# Reshaping a helical minibinder for a Rhodocyclales protein

The target, a DNA-binding domain-containing protein from Rhodocyclales, possibly just one domain: MHAAFAEALLSPESDHPPGLRTWNGSDPGPRFAVYRNNLVVSLVDALADTYPVVQEMVGVEFFRAMAREFVRLQPPSSPVLAHYGAGFAEFIAAFPPAASLPYLPDLARLEMMRVEVYHAADDAPAMRVLHSRHAVASLWSAHQVDDVDAALAQVDPAVAEIALVLRNGLDVLVMRIGEVP

The starting minibinder, 73 residues long: MARRLSIEEQRRYIKELFEIVKDADDKLKPVQYFYAYVRIDQLSNELVSDEEVEEILREIKRSFRRMEILLRK

Co-folded model of the target and the binder:
């Protein structure tokens, strides 16, 4: 399978792997459709685990539809799904349905930084700094309280912020360490 | 009870979605309406309960409310 698949991709006579045409160009068997759907659901769930505040901000329905499109365009290259979606912020930034939510790409960048800091090697500095044109540290923090609506009402998303993401033991902290008027 | 949504039920939930978004800012209407519609349509091809669909509609209402709070800044 691996060698034959790679050869099909590189062959000048083929636009796709030999087995793939039967699944893409005709009515795919129910077994393949079930397998593909289960993989997509697992990847969307992995994105939701990585980007919980992005999901809460846009809502589960918007998030899952957006994530499914990302999965279709950027399937995983590694079995380690904790970092799946490294390109998600860039995808959001180029995703026309999310154009009215300009703070969303950097909010996603902030959440991926939390994952990166969490998994950083023990002997390396476990911190990242994000300079954003938007109030993403404040937006993230607003989702950590009981009354999210009230907290969001106090945030102006257009206020630029500098966010620090820092691992402290088993916890990952998000702190606003500056803002630009 | 888990079941597929009838065409009449789909139309009812789409109408409820439209009522949720009719007063929303014009920037948000097509984005949330399209994605919420796509999700409700997907559920119509699965076995779902009325309770699950009602929860989806509540979540959509909440997400619109939050995005509108930020739009008014």
């Amino acid at each position: 399978m691996h060698a034959a698949f790679a050869e099909a991709l590189l062959s000048p006579e083929s636009d796709h792997p030999p087995g793939l045409r039967t699944w893409n160009g005709s009515d795919p068997g129910p077994r393949f459709a079930v397998y593909r759907n289960n993989l997509v659901v697992s990847l969307v769930d992995a994105l939701a685990d990585t980007y919980p505040v992005v999901q809460e901000m846009v809502g589960v329905e918007f998030f899952r539809a957006m994530a499914r499109e990302f999965v279709r365009l950027q399937p995983p290259s590694s079995p380690v799904l904790a970092h799946y979606g490294a390109g998600f912020a860039e995808f959001i930034a180029a995703f026309p349905p999310a154009a009215s939510l300009p703070y969303l790409p950097d909010l996603a960048r902030l959440e991926m930084m939390r994952v990166e800091v969490y998994h950083a090697a023990d002997d390396a500095p476990a911190m990242r700094v994000l300079h954003s044109r938007h109030a993403v540290a404040s937006l993230w923090s607003a989702h950590q309280v009981d009354d999210v609506d009230a907290a969001l009402a106090q945030v102006d998303p257009a206020v630029a912020e500098i966010a620090l993401v820092l691992r402290n033991g088993l916890d990952v902290l998000v702190m606003r360490i500056g803002e630009v008027p | 009870m888990a079941r597929r949504l009838s065409i009449e039920e789909q139309r009812r939930y789409i109408k409820e979605l439209f009522e949720i978004v009719k007063d929303a800012d014009d920037k948000l209407k097509p984005v949330q309406y399209f994605y919420a519609y796509v999700r409700i349509d997907q559920l119509s091809n699965e076995l779902v309960s009325d309770e699950e669909v009602e929860e989806i509609l509540r979540e959509i209402k909440r997400s619109f409310r939050r995005m509108e709070i930020l739009l008014r800044k």

The site combines hydrophobic target residues, including Met57, Phe62, Leu101 and Leu152, with the acids Glu56, Glu61 and Asp149. The binder meets them with helices 2 and 3 and its tail.

All structures and binding effects here are computed estimates that only experiments could confirm. Each mutant is built from and compared with the reference, the best design so far. Residues are the binder's unless marked as the target's.

## Phe18 to Met, Tyr33 to Glu

What follows from replacing aromatics in helices 1 and 2?

Prediction: Computed binding goes up. Neither position holds a lasting target contact, before or after, so the effect looks indirect. Pro30 now meets target Ser100, and Tyr35 hydrogen-bonds to the backbone of target Phe62. This mutant becomes the reference.

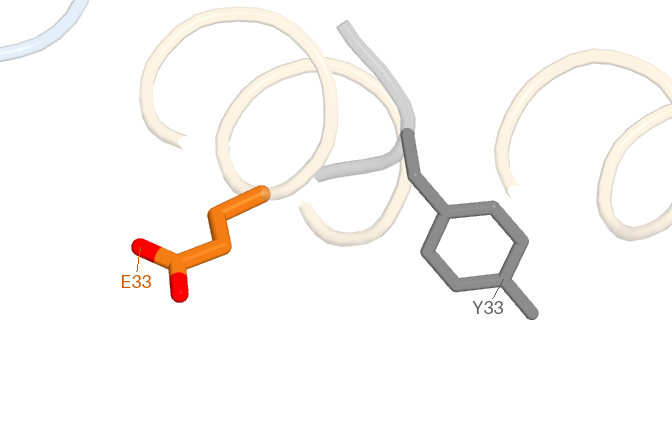
Tyr33 to Glu, old side chain gray and new orange, with no target residue (blue in close-ups) near enough to draw. Each close-up shows one of several predicted models, with close polar atoms joined by dashes; a bond that most other predictions lack is treated as absent in the text.

## Lys27 to Ile, Tyr35 to Gln

How does helix 2 take these substitutes?

Prediction: Computed binding drops sharply, and the mutant cannot be placed reliably. In the reference, Lys27 grazes target Ser100, while Tyr35 lies against target Glu61 and Phe62. Glutamine lacks that aromatic face, a plausible cost, though either replacement could matter.

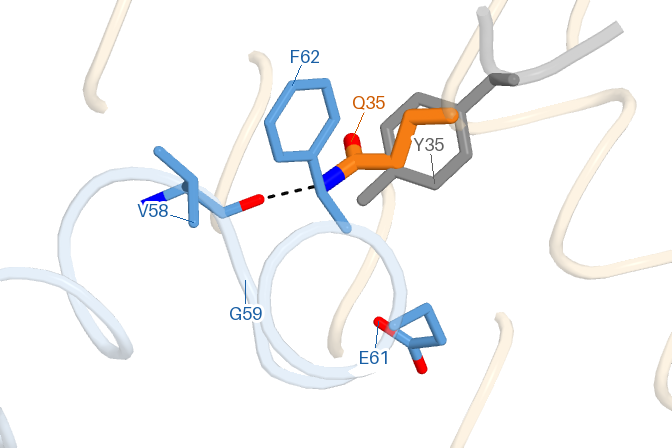
Tyr35 to Gln beside target Val58, Glu61 and Phe62.

## Arg11 to Lys, Val21 to Phe

What if helix 1 keeps its charge and gains a ring?

Prediction: Down goes computed binding. Neither original residue engages the target, and of the new pair only Lys11 brushes it, at target Leu10. The binder repositions: Pro30 leaves target Ser100, while Arg39 gains a salt bridge with target Glu61. This exchange does not clearly explain the decline.

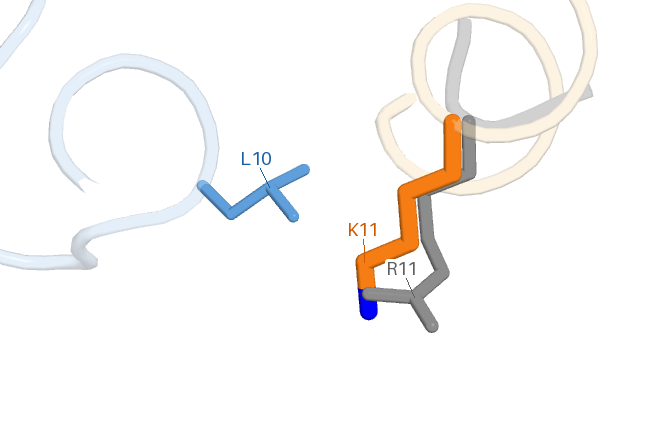
Arg11 to Lys near target Leu10.

## Tyr35 to Arg, Arg65 to Asp, Ile69 to Ala

What comes of changing charge and size across helices 2 and 3?

Prediction: Computed binding falls steeply, with no dependable placement. The Tyr35 ring disappears again. Aspartate puts a like charge where Arg65 pairs with target Asp149, and alanine offers less surface than Ile69 to target Leu152 and Ala153. All three could contribute.

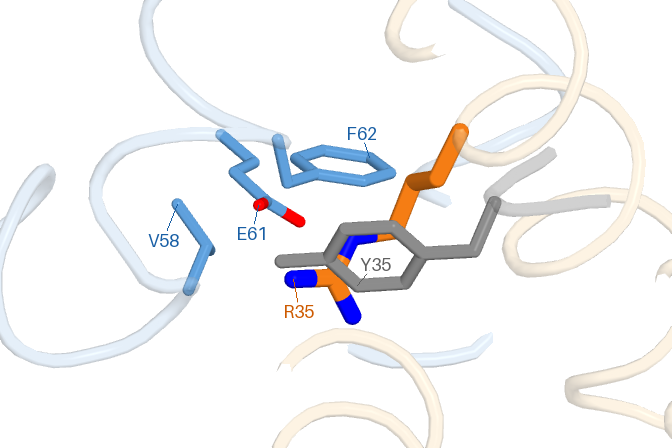
Tyr35 to Arg beside target Val58, Glu61 and Phe62.

## Asp41 to Thr, Asp50 to Glu, Arg72 to Lys

Does this trio of polar replacements register?

Prediction: Computed binding goes down. None of these positions keeps a target contact in either design. Val31 gains contacts with target Pro97 and Leu101, while Ile56 leaves target Glu61 and Tyr35 loses its hydrogen bond. The cause remains unclear.

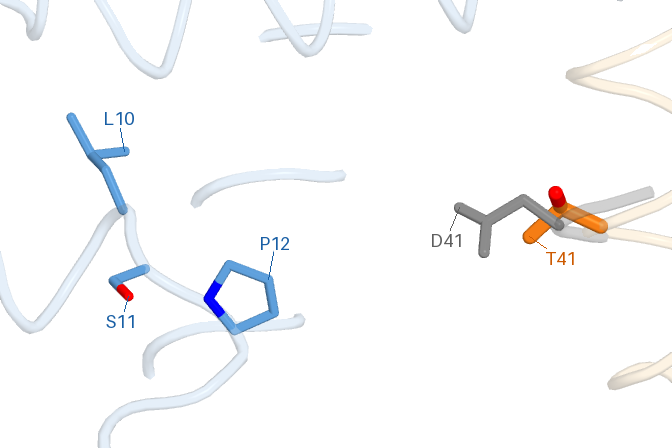
Asp41 to Thr near target Leu10, Ser11 and Pro12.

## Gln42 to Leu, Met67 to Gln, Ile69 to Arg

What if helix 2 grows more hydrophobic and helix 3 more polar?

Prediction: The result is a large drop in computed binding, with placement uncertain. Gln42 only skims the target in the reference, whereas Met67 rests on target Leu101 and Ile69 on target Leu152. Polar substitutes probably suit those oily surfaces poorly.

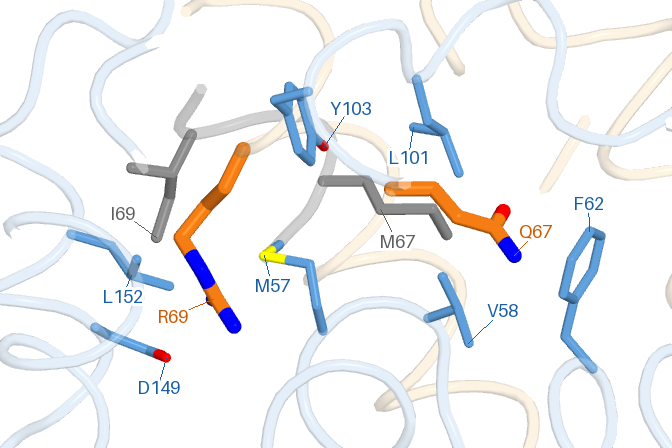
Met67 to Gln and Ile69 to Arg, with target Met57, Leu101, Asp149 and Leu152.

## Arg11 to Lys, Ser44 to Glu

How does Lys11 fare alongside a new acid in helix 2?

Prediction: Computed binding goes down. Neither position contacts the target consistently, old or new. As in the earlier Lys11 mutant, Tyr35 moves its backbone hydrogen bond from target Phe62 to target Val58, and Ile60 leaves target Glu61. Neither replacement is isolated as the cause.

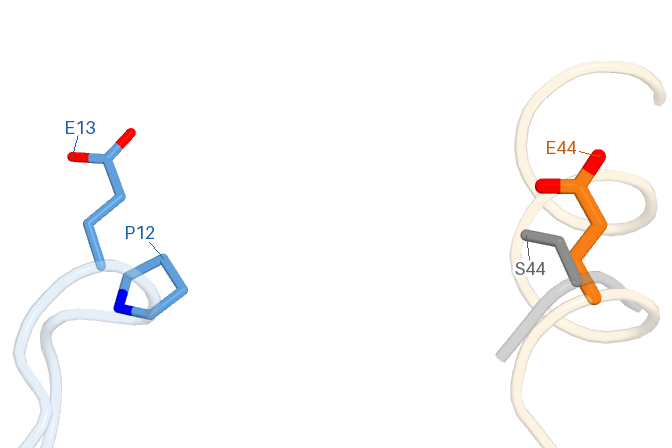
Ser44 to Glu near target Pro12 and Glu13.

## Leu28 to Ile, Asp41 to Asn, Arg65 to Asn

What do an isomer and two neutral amides bring?

Prediction: They send computed binding far down, leaving no trustworthy arrangement. In the reference, Leu28 lightly touches target Ser100 and Leu101, and Asp41 has no regular partner. Asparagine cannot reproduce the Arg65 salt bridge with target Asp149, making that loss a likely contributor.

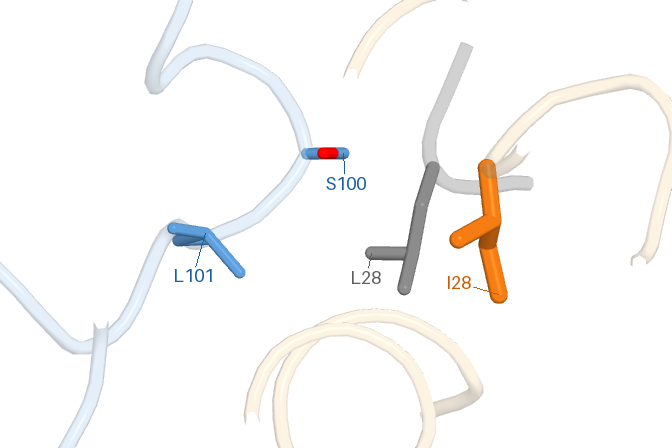
Leu28 to Ile beside target Ser100 and Leu101.

## Ile40 to Ser, Gln42 to Leu, Ser44 to Glu

What happens when three nearby helix 2 positions change?

Prediction: Computed binding rises. Positions 40 and 44 stay out of contact. Gln42 skims target Glu61 and Arg68, Leu42 only the former, and Met67 gains a hydrophobic contact with target Met57. Leu42 and Glu44 both appear in earlier losing mutants, so their companions seem to matter. All three carry forward.

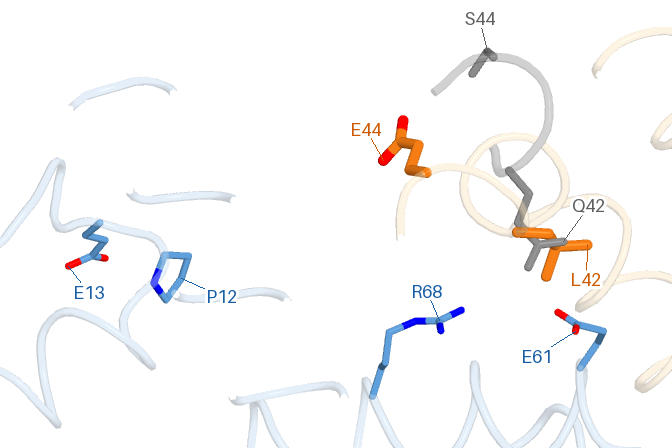
Gln42 to Leu and Ser44 to Glu, with target Pro12, Glu13, Glu61 and Arg68.

## Tyr13 to Glu, Leu42 to Tyr, Arg62 to Glu

How does one replacement in each helix play out?

Prediction: Computed binding plunges, and the model cannot settle on a placement. In this reference, Tyr13 and Arg62 lack stable target contacts and Leu42 just reaches target Glu61. Still, Arg62 pairs with target Glu56 in the starting design, so an acid here may be repelled.

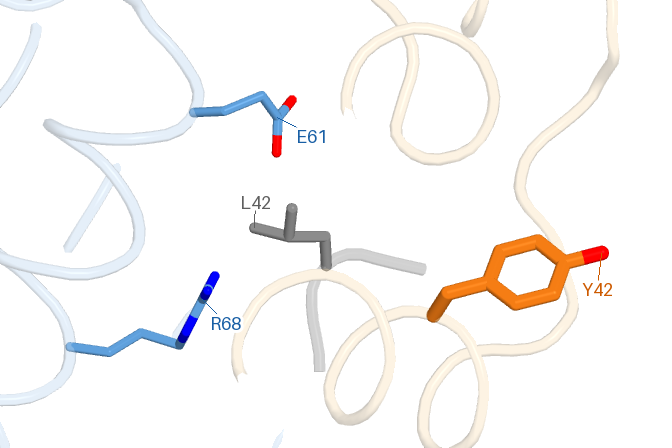
Leu42 to Tyr beside target Glu61 and Arg68.

## Tyr13 to Arg, Ile56 to His, Lys73 to Ser

What about helix 1, helix 3 and the tail together?

Prediction: Computed binding goes down heavily, with the arrangement in doubt. In the reference, Tyr13 has no target partner, Ile56 leans on target Glu61, and Lys73 stretches along target Ala153, Val155, Asp156 and Pro157. Serine is probably too short to cover that stretch, though the other replacements may share responsibility.

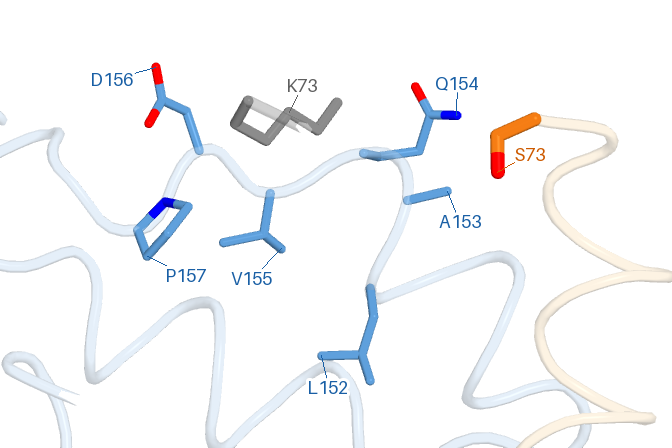
Lys73 to Ser beside target Ala153, Val155, Asp156 and Pro157.

## Val21 to Phe, Lys27 to Ala

What if helix 1 gains bulk while helix 2 sheds some?

Prediction: Computed binding falls a long way. Ala27 makes a backbone hydrogen bond to target Ser100, which Lys27 only grazes, but the binder moves, losing the Pro30 contact and the Tyr35 hydrogen bond. Position 21 stays off the target. Both Phe21 mutants shift and decline, hinting that its bulk disturbs the binder itself.

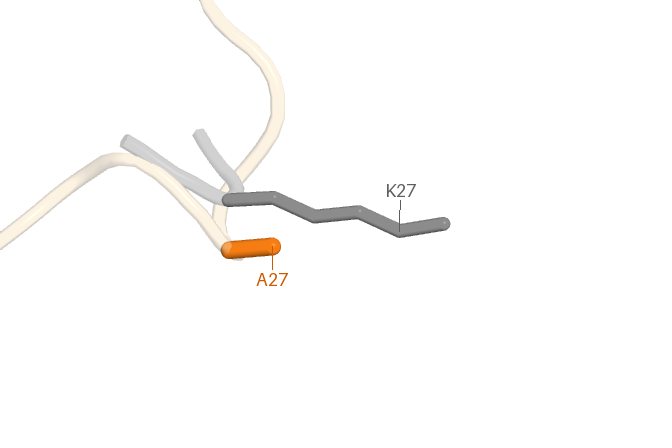
Lys27 to Ala, with no target residue near enough to draw.

## Val53 to Ala, Glu59 to Asp

How does helix 3 respond to two shorter side chains?

Prediction: Up goes computed binding. Position 53 remains out of contact, and Asp59 preserves the Glu59 contacts with target Gly59 and Val60, including the hydrogen bond to the latter's backbone. Val31 gains target Leu101 and Ser63 gains target Val58, perhaps a closer fit, although Tyr35 loses its hydrogen bond. Both replacements join the reference.

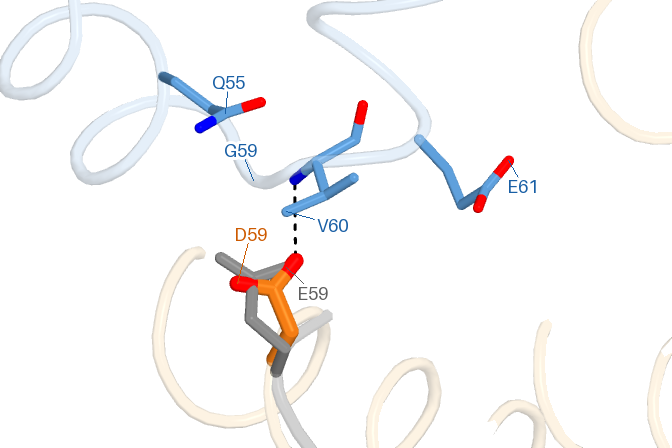
Glu59 to Asp beside target Gln55, Gly59, Val60 and Glu61.

## Arg11 to Lys, Gln32 to Met, Arg39 to Phe

What does Lys11 do with two new hydrophobic residues in helix 2?

Prediction: Computed binding goes up. None of these positions holds the target, before or after. Elsewhere, Lys27 and Tyr35 gain hydrogen bonds with target Ser100 and Val58, and Val38 meets target Ala65, while Phe34 leaves target Met66. The benefit appears indirect, with no single replacement to credit. All three are kept.

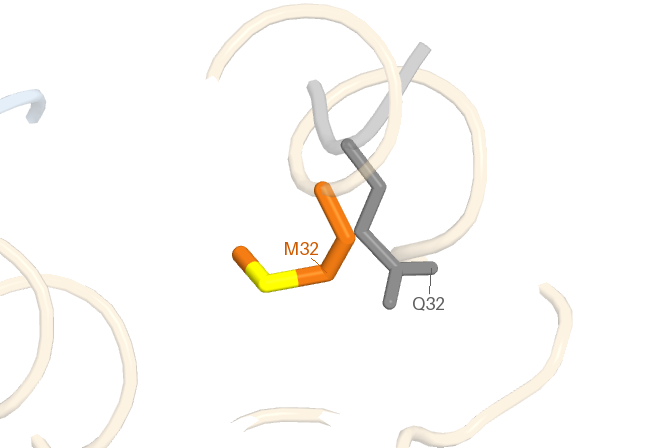
Gln32 to Met, with no target residue near enough to draw.

## Val38 to Phe, Ile56 to Trp, Ser63 to Leu

What does added bulk do in helices 2 and 3?

Prediction: Computed binding drops substantially. Positions 38 and 56 still touch target Glu61, but Phe38 loses target Ala65. Leu63 lacks the hydroxyl with which Ser63 can bond to the target's Gly59 backbone. The binder shifts and Phe34 leaves target Phe95 and Pro97, suggesting crowding.

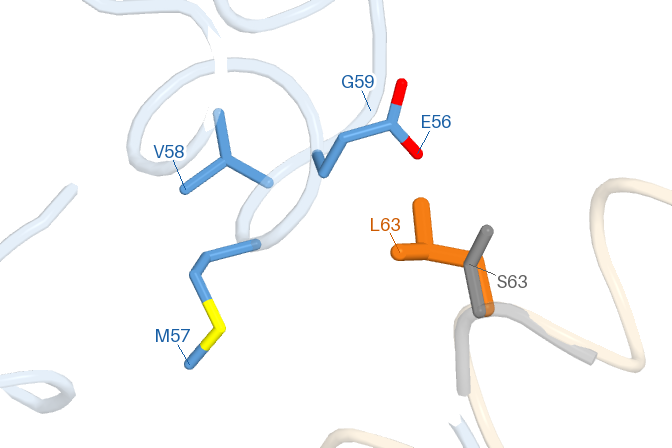
Ser63 to Leu beside target Glu56, Met57, Val58 and Gly59.

## Arg62 to Tyr, Arg65 to His, Met67 to Lys

What if the positive charges of helix 3 are redistributed?

Prediction: Computed binding goes far down. Tyr62 loses the Arg62 salt bridge to target Glu56, and His65 merely brushes target Asp149, the partner of Arg65. Lys67 hydrogen-bonds to the target's Met57 backbone but brings charge against target Val58 and Leu101, where methionine seems better suited.

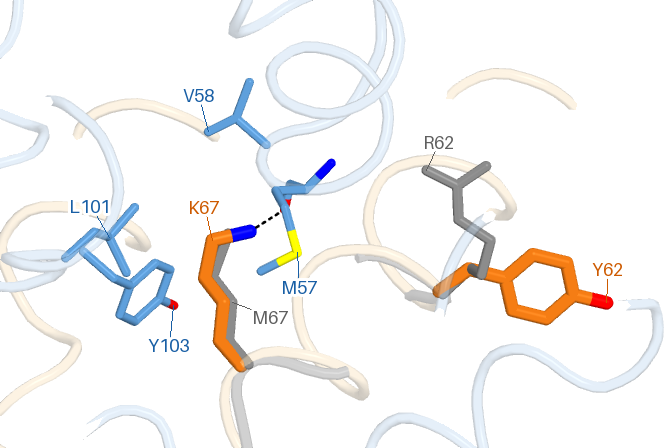
Met67 to Lys and Arg62 to Tyr, with target Met57, Val58, Leu101 and Tyr103.

## What the target asks of a binder

The best design overall is the reference completed by Lys11, Met32 and Phe39: MARRLSIEEQKRYIKELMEIVKDADDKLKPVMEFYAYVFSDLLENELVSDEEAEEILRDIKRSFRRMEILLRK

Its computed binding is far above the starting design's, and its interface is modelled with confidence.

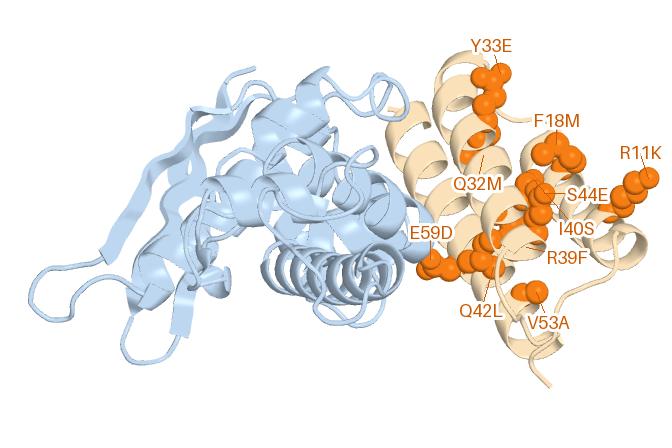
The final complex, target pale blue and binder pale orange, with side chains that differ from the start as orange spheres.

The predictions favor aromatic and hydrophobic side chains on helix 2: Val31, Phe34 and Tyr35 around target Phe62. On helix 3, they favor hydrophobic Met67, Ile69 and Leu70 across target Met57, Leu101 and Leu152, with Arg62, Arg65 and Arg66 pairing with target Glu56 and Asp149. Compact, polar Asp59 and Ser63 bond to the target's backbone, and long Lys73 follows the stretch from target Ala153 to Pro157.

They disfavor removing the Tyr35 ring, neutralizing or reversing Arg62 or Arg65, making positions 67 and 69 polar, and enlarging positions 38, 56 and 63 together. Since every mutant combines replacements, these preferences are inferences. The predicted gains come from keeping the central contacts while adjusting residues mostly outside them.